# Antibody variants against a D-alanyl carrier protein

The target is a D-alanyl carrier protein from Eubacteriales: MEQKILDILVDVCGDDEVIEDKDINLFDSGFLDSLGVIELLLQIEEVLNLKIQPTEITRQDIQTPNKVIELILKRV

The starting Fv, numbered sequentially along each chain: VH: QVQLQQSGPELVRPGASVKMSCKASGYPFTLPRAHWVKQRPGQALEWIGMISTVIDLITLNQKFRGKATLNVDKSSNTAYMQLSSLTSEDSAVYYCARGRVAHDYWGQGTTLTVSS VL: DIQMTQSPASLSASVGETVTITCRASENDFSDDTWYQQKQGKSPQLLVYNDNKLAEGVPSRFSGSGSGTQFSLKINSLQPEDFGGYFCQHLYDLEITFGGGTKLEVK

Structure prediction before any mutation:
Amino acid sequence: MEQKILDILVDVCGDDEVIEDKDINLFDSGFLDSLGVIELLLQIEEVLNLKIQPTEITRQDIQTPNKVIELILKRV
Amino acid sequence: QVQLQQSGPELVRPGASVKMSCKASGYPFTLPRAHWVKQRPGQALEWIGMISTVIDLITLNQKFRGKATLNVDKSSNTAYMQLSSLTSEDSAVYYCARGRVAHDYWGQGTTLTVSS
Amino acid sequence: DIQMTQSPASLSASVGETVTITCRASENDFSDDTWYQQKQGKSPQLLVYNDNKLAEGVPSRFSGSGSGTQFSLKINSLQPEDFGGYFCQHLYDLEITFGGGTKLEVK
């Protein structure tokens, strides 16, 4: 599960740094923005069969790779 | 340097279909997604939809369902959009946008003119 | 469907002035707002992402502020190259909506 989540993040962000530093701030670093959030949520739904609406989350919930992992693991 | 090259201008008749392209170059990898945006003269941008270049997942603005069809060719790093049942309301400049945050890349636009 | 209001629709200002452009969205589910510059006949260019982060190469005289249903772009000490069109972008319910635009003209 965790590896699948990291693979999604690398694909969405286009940079392996997200698996090298799982506490990196995805928004401050420039790896993630509103367009990236759309793709992230769509890939989570397609790959992990987990539908997460933007209304259910905040930027803090997906701010780092570890936060994304935590969010997904709570919902499986 | 990433560059997005869109296909050239199109002049078509009402009722026809048109397919336009957006090729990315300048990186050794496929950009993760492609967005399409419409802009009629003097009007705001309209988001048409997105296609993931990895999993072929498509999301369309409800307004464009049945109008726009999105595709991607991963081997040539090219995104495609087809517009069907063209009317004069479809005359606009169409942009593709690709990339990741902070490196949001836009093509030069494809001008579509629907004229009898 | 959300309603987006961008104000003002047009704005006249002189070089050296400071201007503020504001967008208001009827709904909010994620505080991630974006600003673009668009010169006439050209494709949009990213200015501000994630509410207040400057895109690469964007001068520090640009700044974004606010979040949620109201957010603003501020341009300090206008330069001749700053005149043109400006658009906000808001994400809601996995859909992108653009503001109606602001035309910034030299006085």

All structures and outcomes here are computed predictions, not laboratory measurements.

## Heavy-chain M50Q + light-chain D32N + Y92F

This variant is disfavored by the calculation. In the starting design, heavy-chain Met50 rests against target Ile38, light-chain Asp32 hydrogen-bonds to the target Ser34 backbone, and light-chain Tyr92 meets target Thr55. The variant cannot be placed reliably, so the responsible change is unknown.

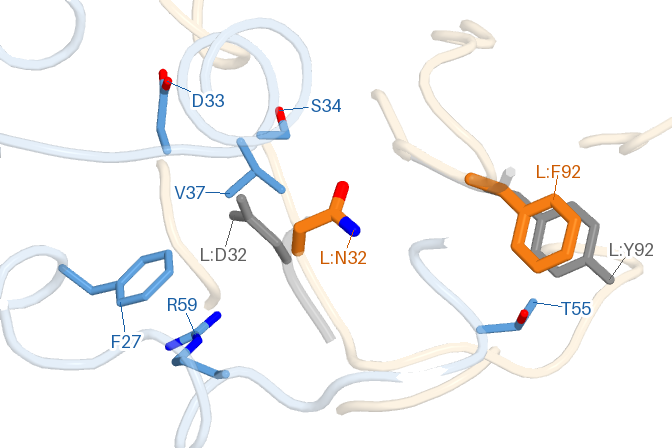
Light-chain D32N + Y92F on the earlier pose near target Ser34 and Thr55, with old side chains gray, new ones orange and target residues blue. These views use one predicted model apiece and draw its polar contacts as dashes; a bond that most other predictions lack is treated as absent in the text.

## Heavy-chain P32R

The modelled interface deteriorates with P32R. Heavy-chain Pro32 only grazes target Asp11, Val12 and Glu39. Arginine might seem suited to these acids, yet no dependable pose emerges. Proline's rigidity may help shape CDR-H1.

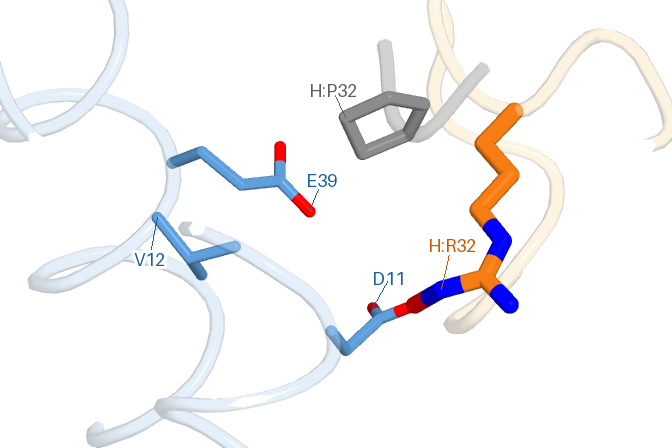
Heavy-chain P32R with target Asp11, Val12 and Glu39.

## Heavy-chain L57I + V101G + H103R

Together these changes improve the modelled interface, and the variant becomes the current lead. Heavy-chain His103 had no stable contact, whereas Arg103 forms salt bridges with target Asp15 and Glu17 and lies against Phe31. Heavy-chain Gly101 gives up most of valine's packing on target Gly30, Leu32 and Asp33, and Ile57 loses leucine's contact with target Leu42. The added charge pairing is a plausible explanation, but no change is tested alone.

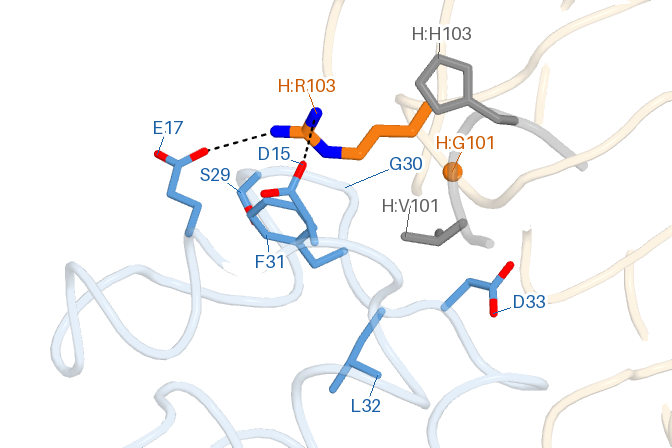
Heavy-chain V101G + H103R with target Asp15, Glu17, Phe31 and Asp33.

## Heavy-chain S52H

The calculation disfavors S52H. Heavy-chain Ser52 hydrogen-bonds to target Glu39; histidine packs against target Leu35 instead, and heavy-chain Val54 also loses Glu39. A small hydroxyl probably fits beside this carboxylate better than a ring does.

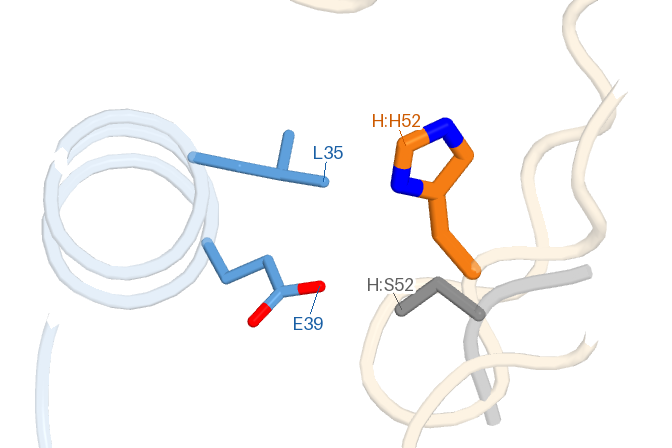
Heavy-chain S52H with target Leu35 and Glu39.

## Light-chain D29K + F30L

This pair is favored by the calculation and joins the current lead. Light-chain Asp29 had no persistent contact, and Phe30 by now only brushed target Ser34 and Arg59. Neither replacement engages the target steadily, so local contacts do not explain the gain. Elsewhere, heavy-chain Phe29 picks up target Gly14, and light-chain Tyr49 reaches target Asp28.

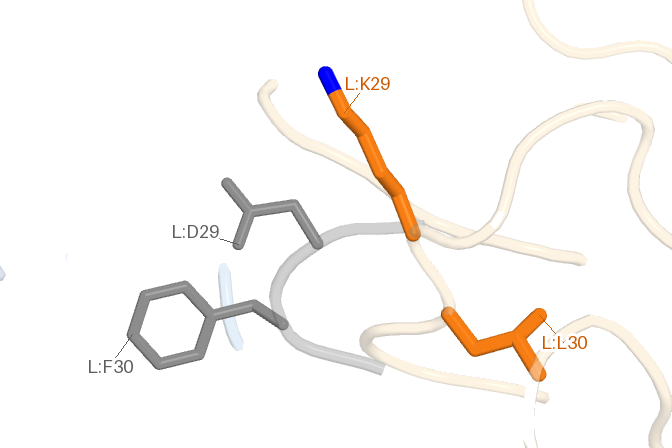
Light-chain D29K + F30L, with the old binder laid onto the new pose and no target residue close enough to draw.

## Heavy-chain F29S + R33F + V54T

Here the modelled interface deteriorates sharply. Heavy-chain Ser29 loses phenylalanine's packing on target Val10 and Gly14 through Asp16. Heavy-chain Phe33 still touches target Leu35 and Glu39 but cannot form arginine's salt bridges to Asp33 and Glu39. Heavy-chain Thr54 retains little of valine's packing, and the pose shifts. Any of these losses could contribute.

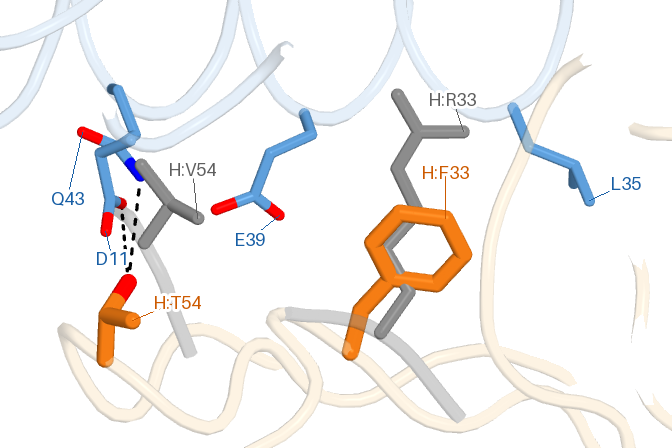
Heavy-chain R33F + V54T near target Leu35, Glu39 and Gln43, with the old binder laid onto the new pose.

## Light-chain D32Q

D32Q is disfavored by the calculation. Light-chain Asp32 hydrogen-bonds to both the backbone and side chain of target Ser34 and pairs with Arg59. Glutamine packs against target Phe27, Asp33 and Arg59 but keeps none of those polar bonds, perhaps because it is too long to engage Ser34.

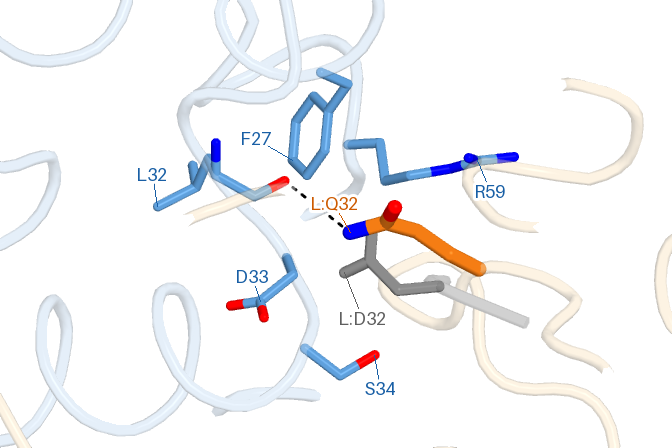
Light-chain D32Q near target Phe27, Ser34 and Arg59, with the old binder laid onto the new pose.

## Light-chain D32T

With threonine, the modelled interface improves, and D32T is carried forward. Light-chain Thr32 also gives up the salt bridge to target Arg59, but it hydrogen-bonds to Ser34 through both its backbone and its side chain and adds packing on Phe27. Set beside glutamine, this suggests that bonding to Ser34 matters more than charge.

The pose shifts too. Heavy-chain His35 and Trp47 settle against target Leu35, and heavy-chain Arg33 bonds to the target Val12 backbone, while heavy-chain Phe29 loses contacts.

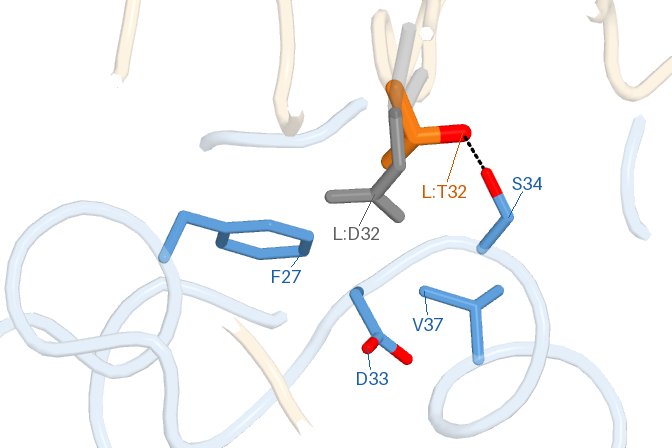
Light-chain D32T near target Phe27, Asp33 and Ser34, with the old binder laid onto the new pose.

## Heavy-chain S52N + R100F

The calculation strongly disfavors this pair. Heavy-chain Asn52 loses serine's hydrogen bond to target Glu39. Heavy-chain Arg100 bonded to the target Cys13 backbone and lay against Phe31, whereas phenylalanine, with no side-chain donor, merely skims Asp33. Packing around target Leu35 also thins, and the two changes cannot be separated.

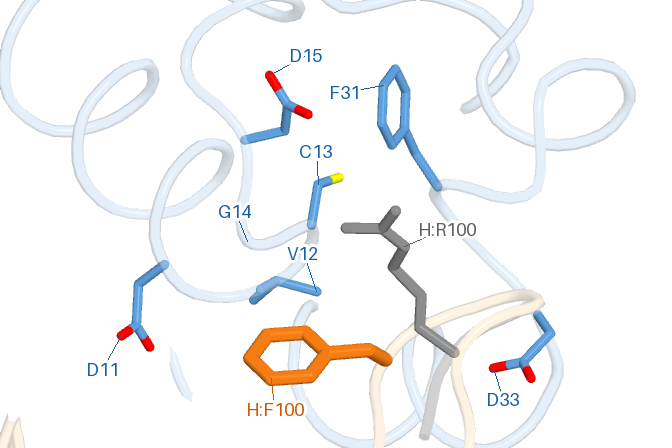
Heavy-chain R100F with target Cys13, Phe31 and Asp33.

## Heavy-chain R100L + light-chain Y92N

A large deterioration of the modelled interface follows these changes. Heavy-chain Leu100 leaves target Cys13 and Phe31 for Leu35, which loses heavy-chain Arg33, Trp47 and Met50. Light-chain Asn92 drops only a marginal contact with target Thr55. Losing arginine seems the likelier cause, though that remains an inference.

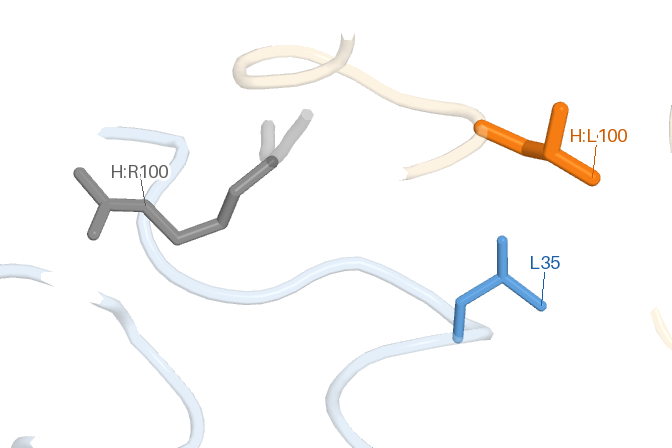
Heavy-chain R100L with target Leu35, the old binder laid onto the new pose.

## Light-chain K29H

The modelled interface is essentially unchanged, and the current lead keeps lysine. In the shifted pose, light-chain Lys29 touches target Thr58 and shares a backbone hydrogen bond with Arg59. Histidine instead bonds to the target Pro54 backbone and packs on Pro54 and Thr55, apparently an even trade.

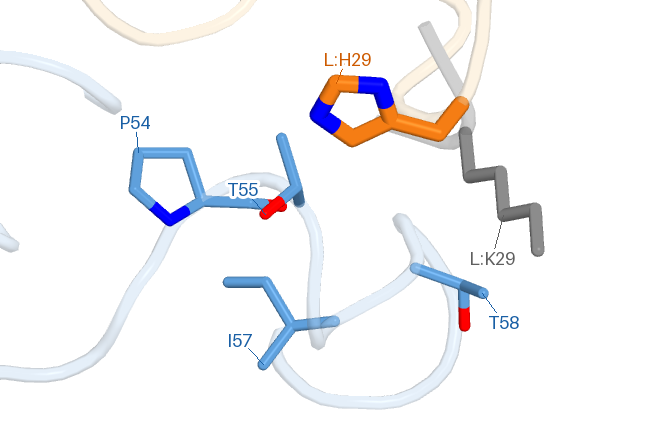
Light-chain K29H with target Pro54, Thr55 and Thr58.

## Heavy-chain R33W

Tryptophan here makes the modelled interface deteriorate. Heavy-chain Arg33 does three jobs on the target: a salt bridge to Glu39, a hydrogen bond to the Val12 backbone and packing on Leu35. Tryptophan only leans on Glu39, and heavy-chain Ser52 loses its bond to that residue. This site appears to need arginine's charge and flexible reach.

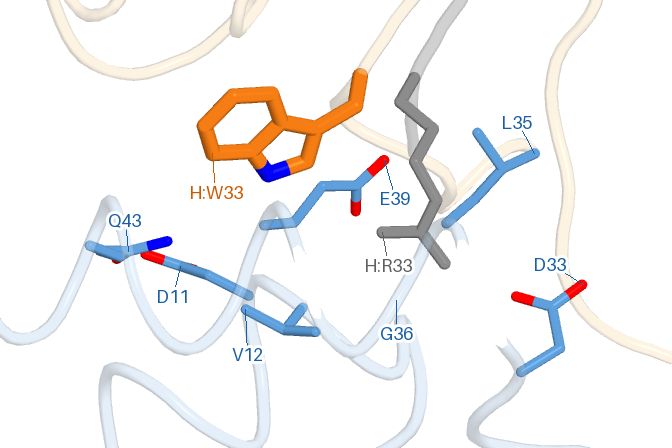
Heavy-chain R33W with target Val12, Leu35 and Glu39.

## Heavy-chain V54A

The calculation is indifferent to V54A, so valine stays. Both heavy-chain Val54 and alanine contact target Asp11, suggesting that the extra methyl groups add little in this pose.

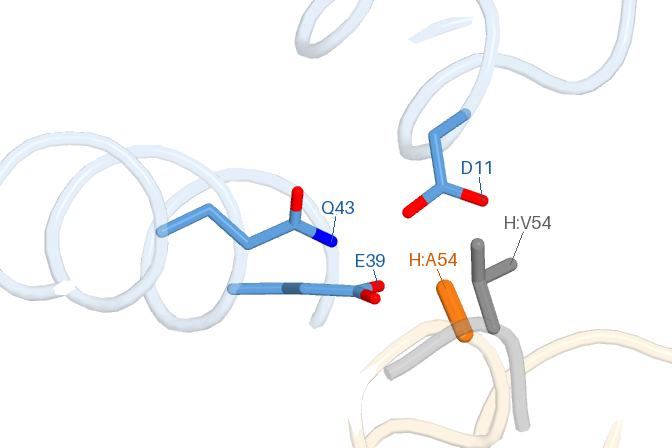
Heavy-chain V54A with target Asp11, Glu39 and Gln43.

## Heavy-chain R33Y + I55Y + light-chain L91I

This combination is disfavored by the calculation. Heavy-chain Tyr33 hydrogen-bonds to target Gln43 but lacks arginine's Glu39 salt bridge. Heavy-chain Tyr55 adds hydrogen bonds to target Asp11 and Gln43, where isoleucine only touched Gln43, and light-chain Ile91 loses target Val37. The new bonds may not repay the loss of heavy-chain His35, Trp47 and Met50 from target Leu35.

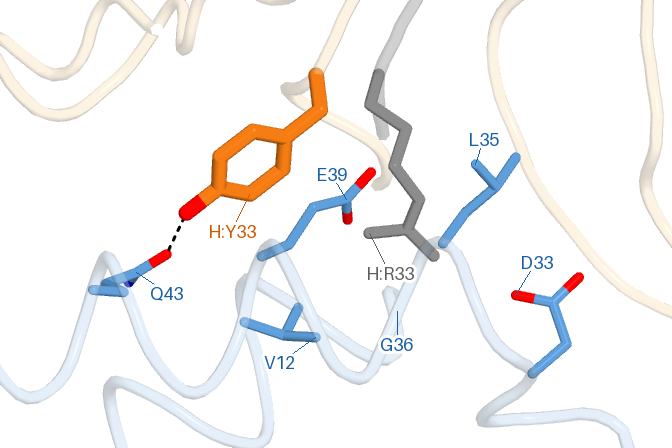
Heavy-chain R33Y with target Leu35, Glu39 and Gln43.

## Heavy-chain I55L + T59E + light-chain L94I

With these changes the modelled interface deteriorates and the pose moves. Heavy-chain Leu55 trades target Gln43 for Glu39 and Leu42. Heavy-chain Glu59 loses threonine's contact with target Leu42, plausibly because a carboxylate suits neither leucine nor the nearby acids. Light-chain Ile94 leaves target Ile38 and Pro54 for Leu35. No single cause can be assigned.

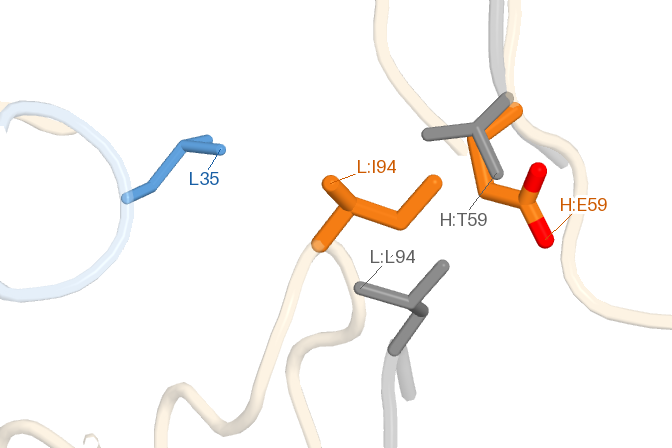
Light-chain L94I and heavy-chain T59E with target Leu35, the old binder laid onto the new pose.

## Light-chain L30V + N50I

The pair is heavily disfavored by the calculation. Light-chain Leu30 now nestles among target Pro54, Ile57, Thr58 and Ile62, while light-chain Asn50 hydrogen-bonds to the backbone of target Phe27 and Leu32. Valine is shorter, and isoleucine's side chain cannot make those bonds. Either could matter, but the variant's placement is too uncertain to tell.

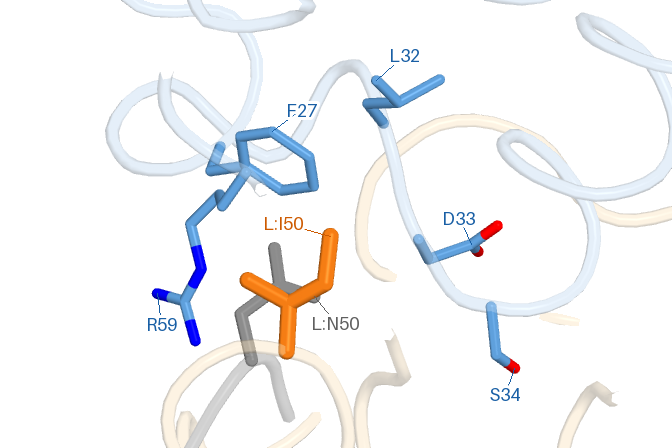
Light-chain N50I with target Phe27, Leu32 and Asp33.

## Heavy-chain S52D + light-chain N50Y

The modelled interface deteriorates markedly with this pair, and no trustworthy pose results. Heavy-chain Asp52 would put a negative charge beside target Glu39, serine's former partner. Light-chain Tyr50 would put a bulky ring where asparagine bonds to the target backbone. Both explanations are conjectural.

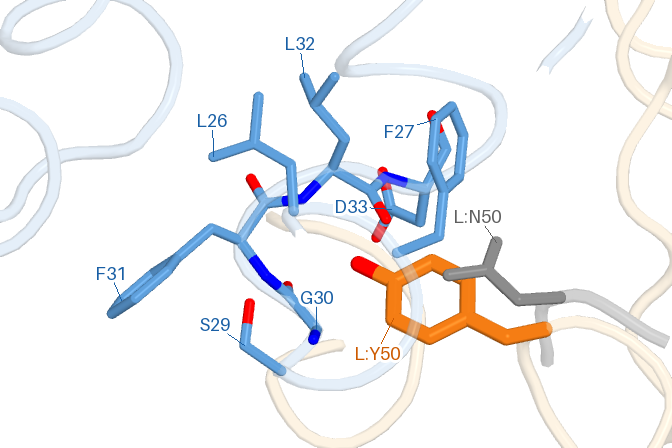
Light-chain N50Y laid onto the earlier pose, near target Phe27, Leu32 and Asp33.

## What the predictions favor against this target

The best design carries heavy-chain L57I + V101G + H103R and light-chain D29K + F30L + D32T. The calculation strongly favors it over the start and models its interface with confidence.

Its sequence is: VH: QVQLQQSGPELVRPGASVKMSCKASGYPFTLPRAHWVKQRPGQALEWIGMISTVIDIITLNQKFRGKATLNVDKSSNTAYMQLSSLTSEDSAVYYCARGRGARDYWGQGTTLTVSS VL: DIQMTQSPASLSASVGETVTITCRASENKLSTDTWYQQKQGKSPQLLVYNDNKLAEGVPSRFSGSGSGTQFSLKINSLQPEDFGGYFCQHLYDLEITFGGGTKLEVK

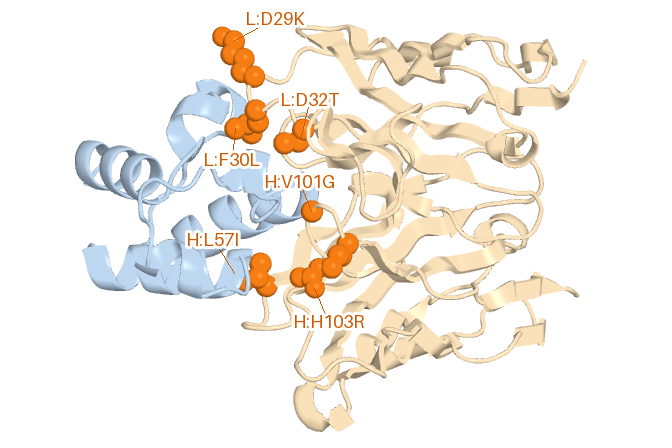
The final complex, with the target pale blue, the binder pale orange and side chains that differ from the start as orange spheres.

The predictions favor a hydrophobic center bordered by well-placed polar groups. Target Leu35 and Ile38 are covered by heavy-chain His35, Trp47 and Met50 and light-chain Leu91, Leu94 and Ile96. Light-chain Leu30 covers the patch near target Ile62, and heavy-chain Ile57 and Thr59 meet target Leu42.

Around that center, target Glu39 is best served by arginine at heavy-chain 33 and a small hydroxyl at heavy-chain 52. Target Ser34 suits threonine at light-chain 32. Exposed target backbone takes hydrogen bonds from heavy-chain Arg100 and light-chain Asn50, although neither was changed alone. Light-chain Asp51 and Lys53 complement target Arg59 and Asp28. Heavy-chain Arg103 makes no steady contact in the final pose, so its earlier salt bridges may be dispensable.

Light-chain 29 tolerates histidine and heavy-chain 54 tolerates alanine. The predictions argue against aromatics at heavy-chain 33, larger residues at heavy-chain 52, arginine at heavy-chain 32, glutamine at light-chain 32, and changes that strip packing from target Leu35.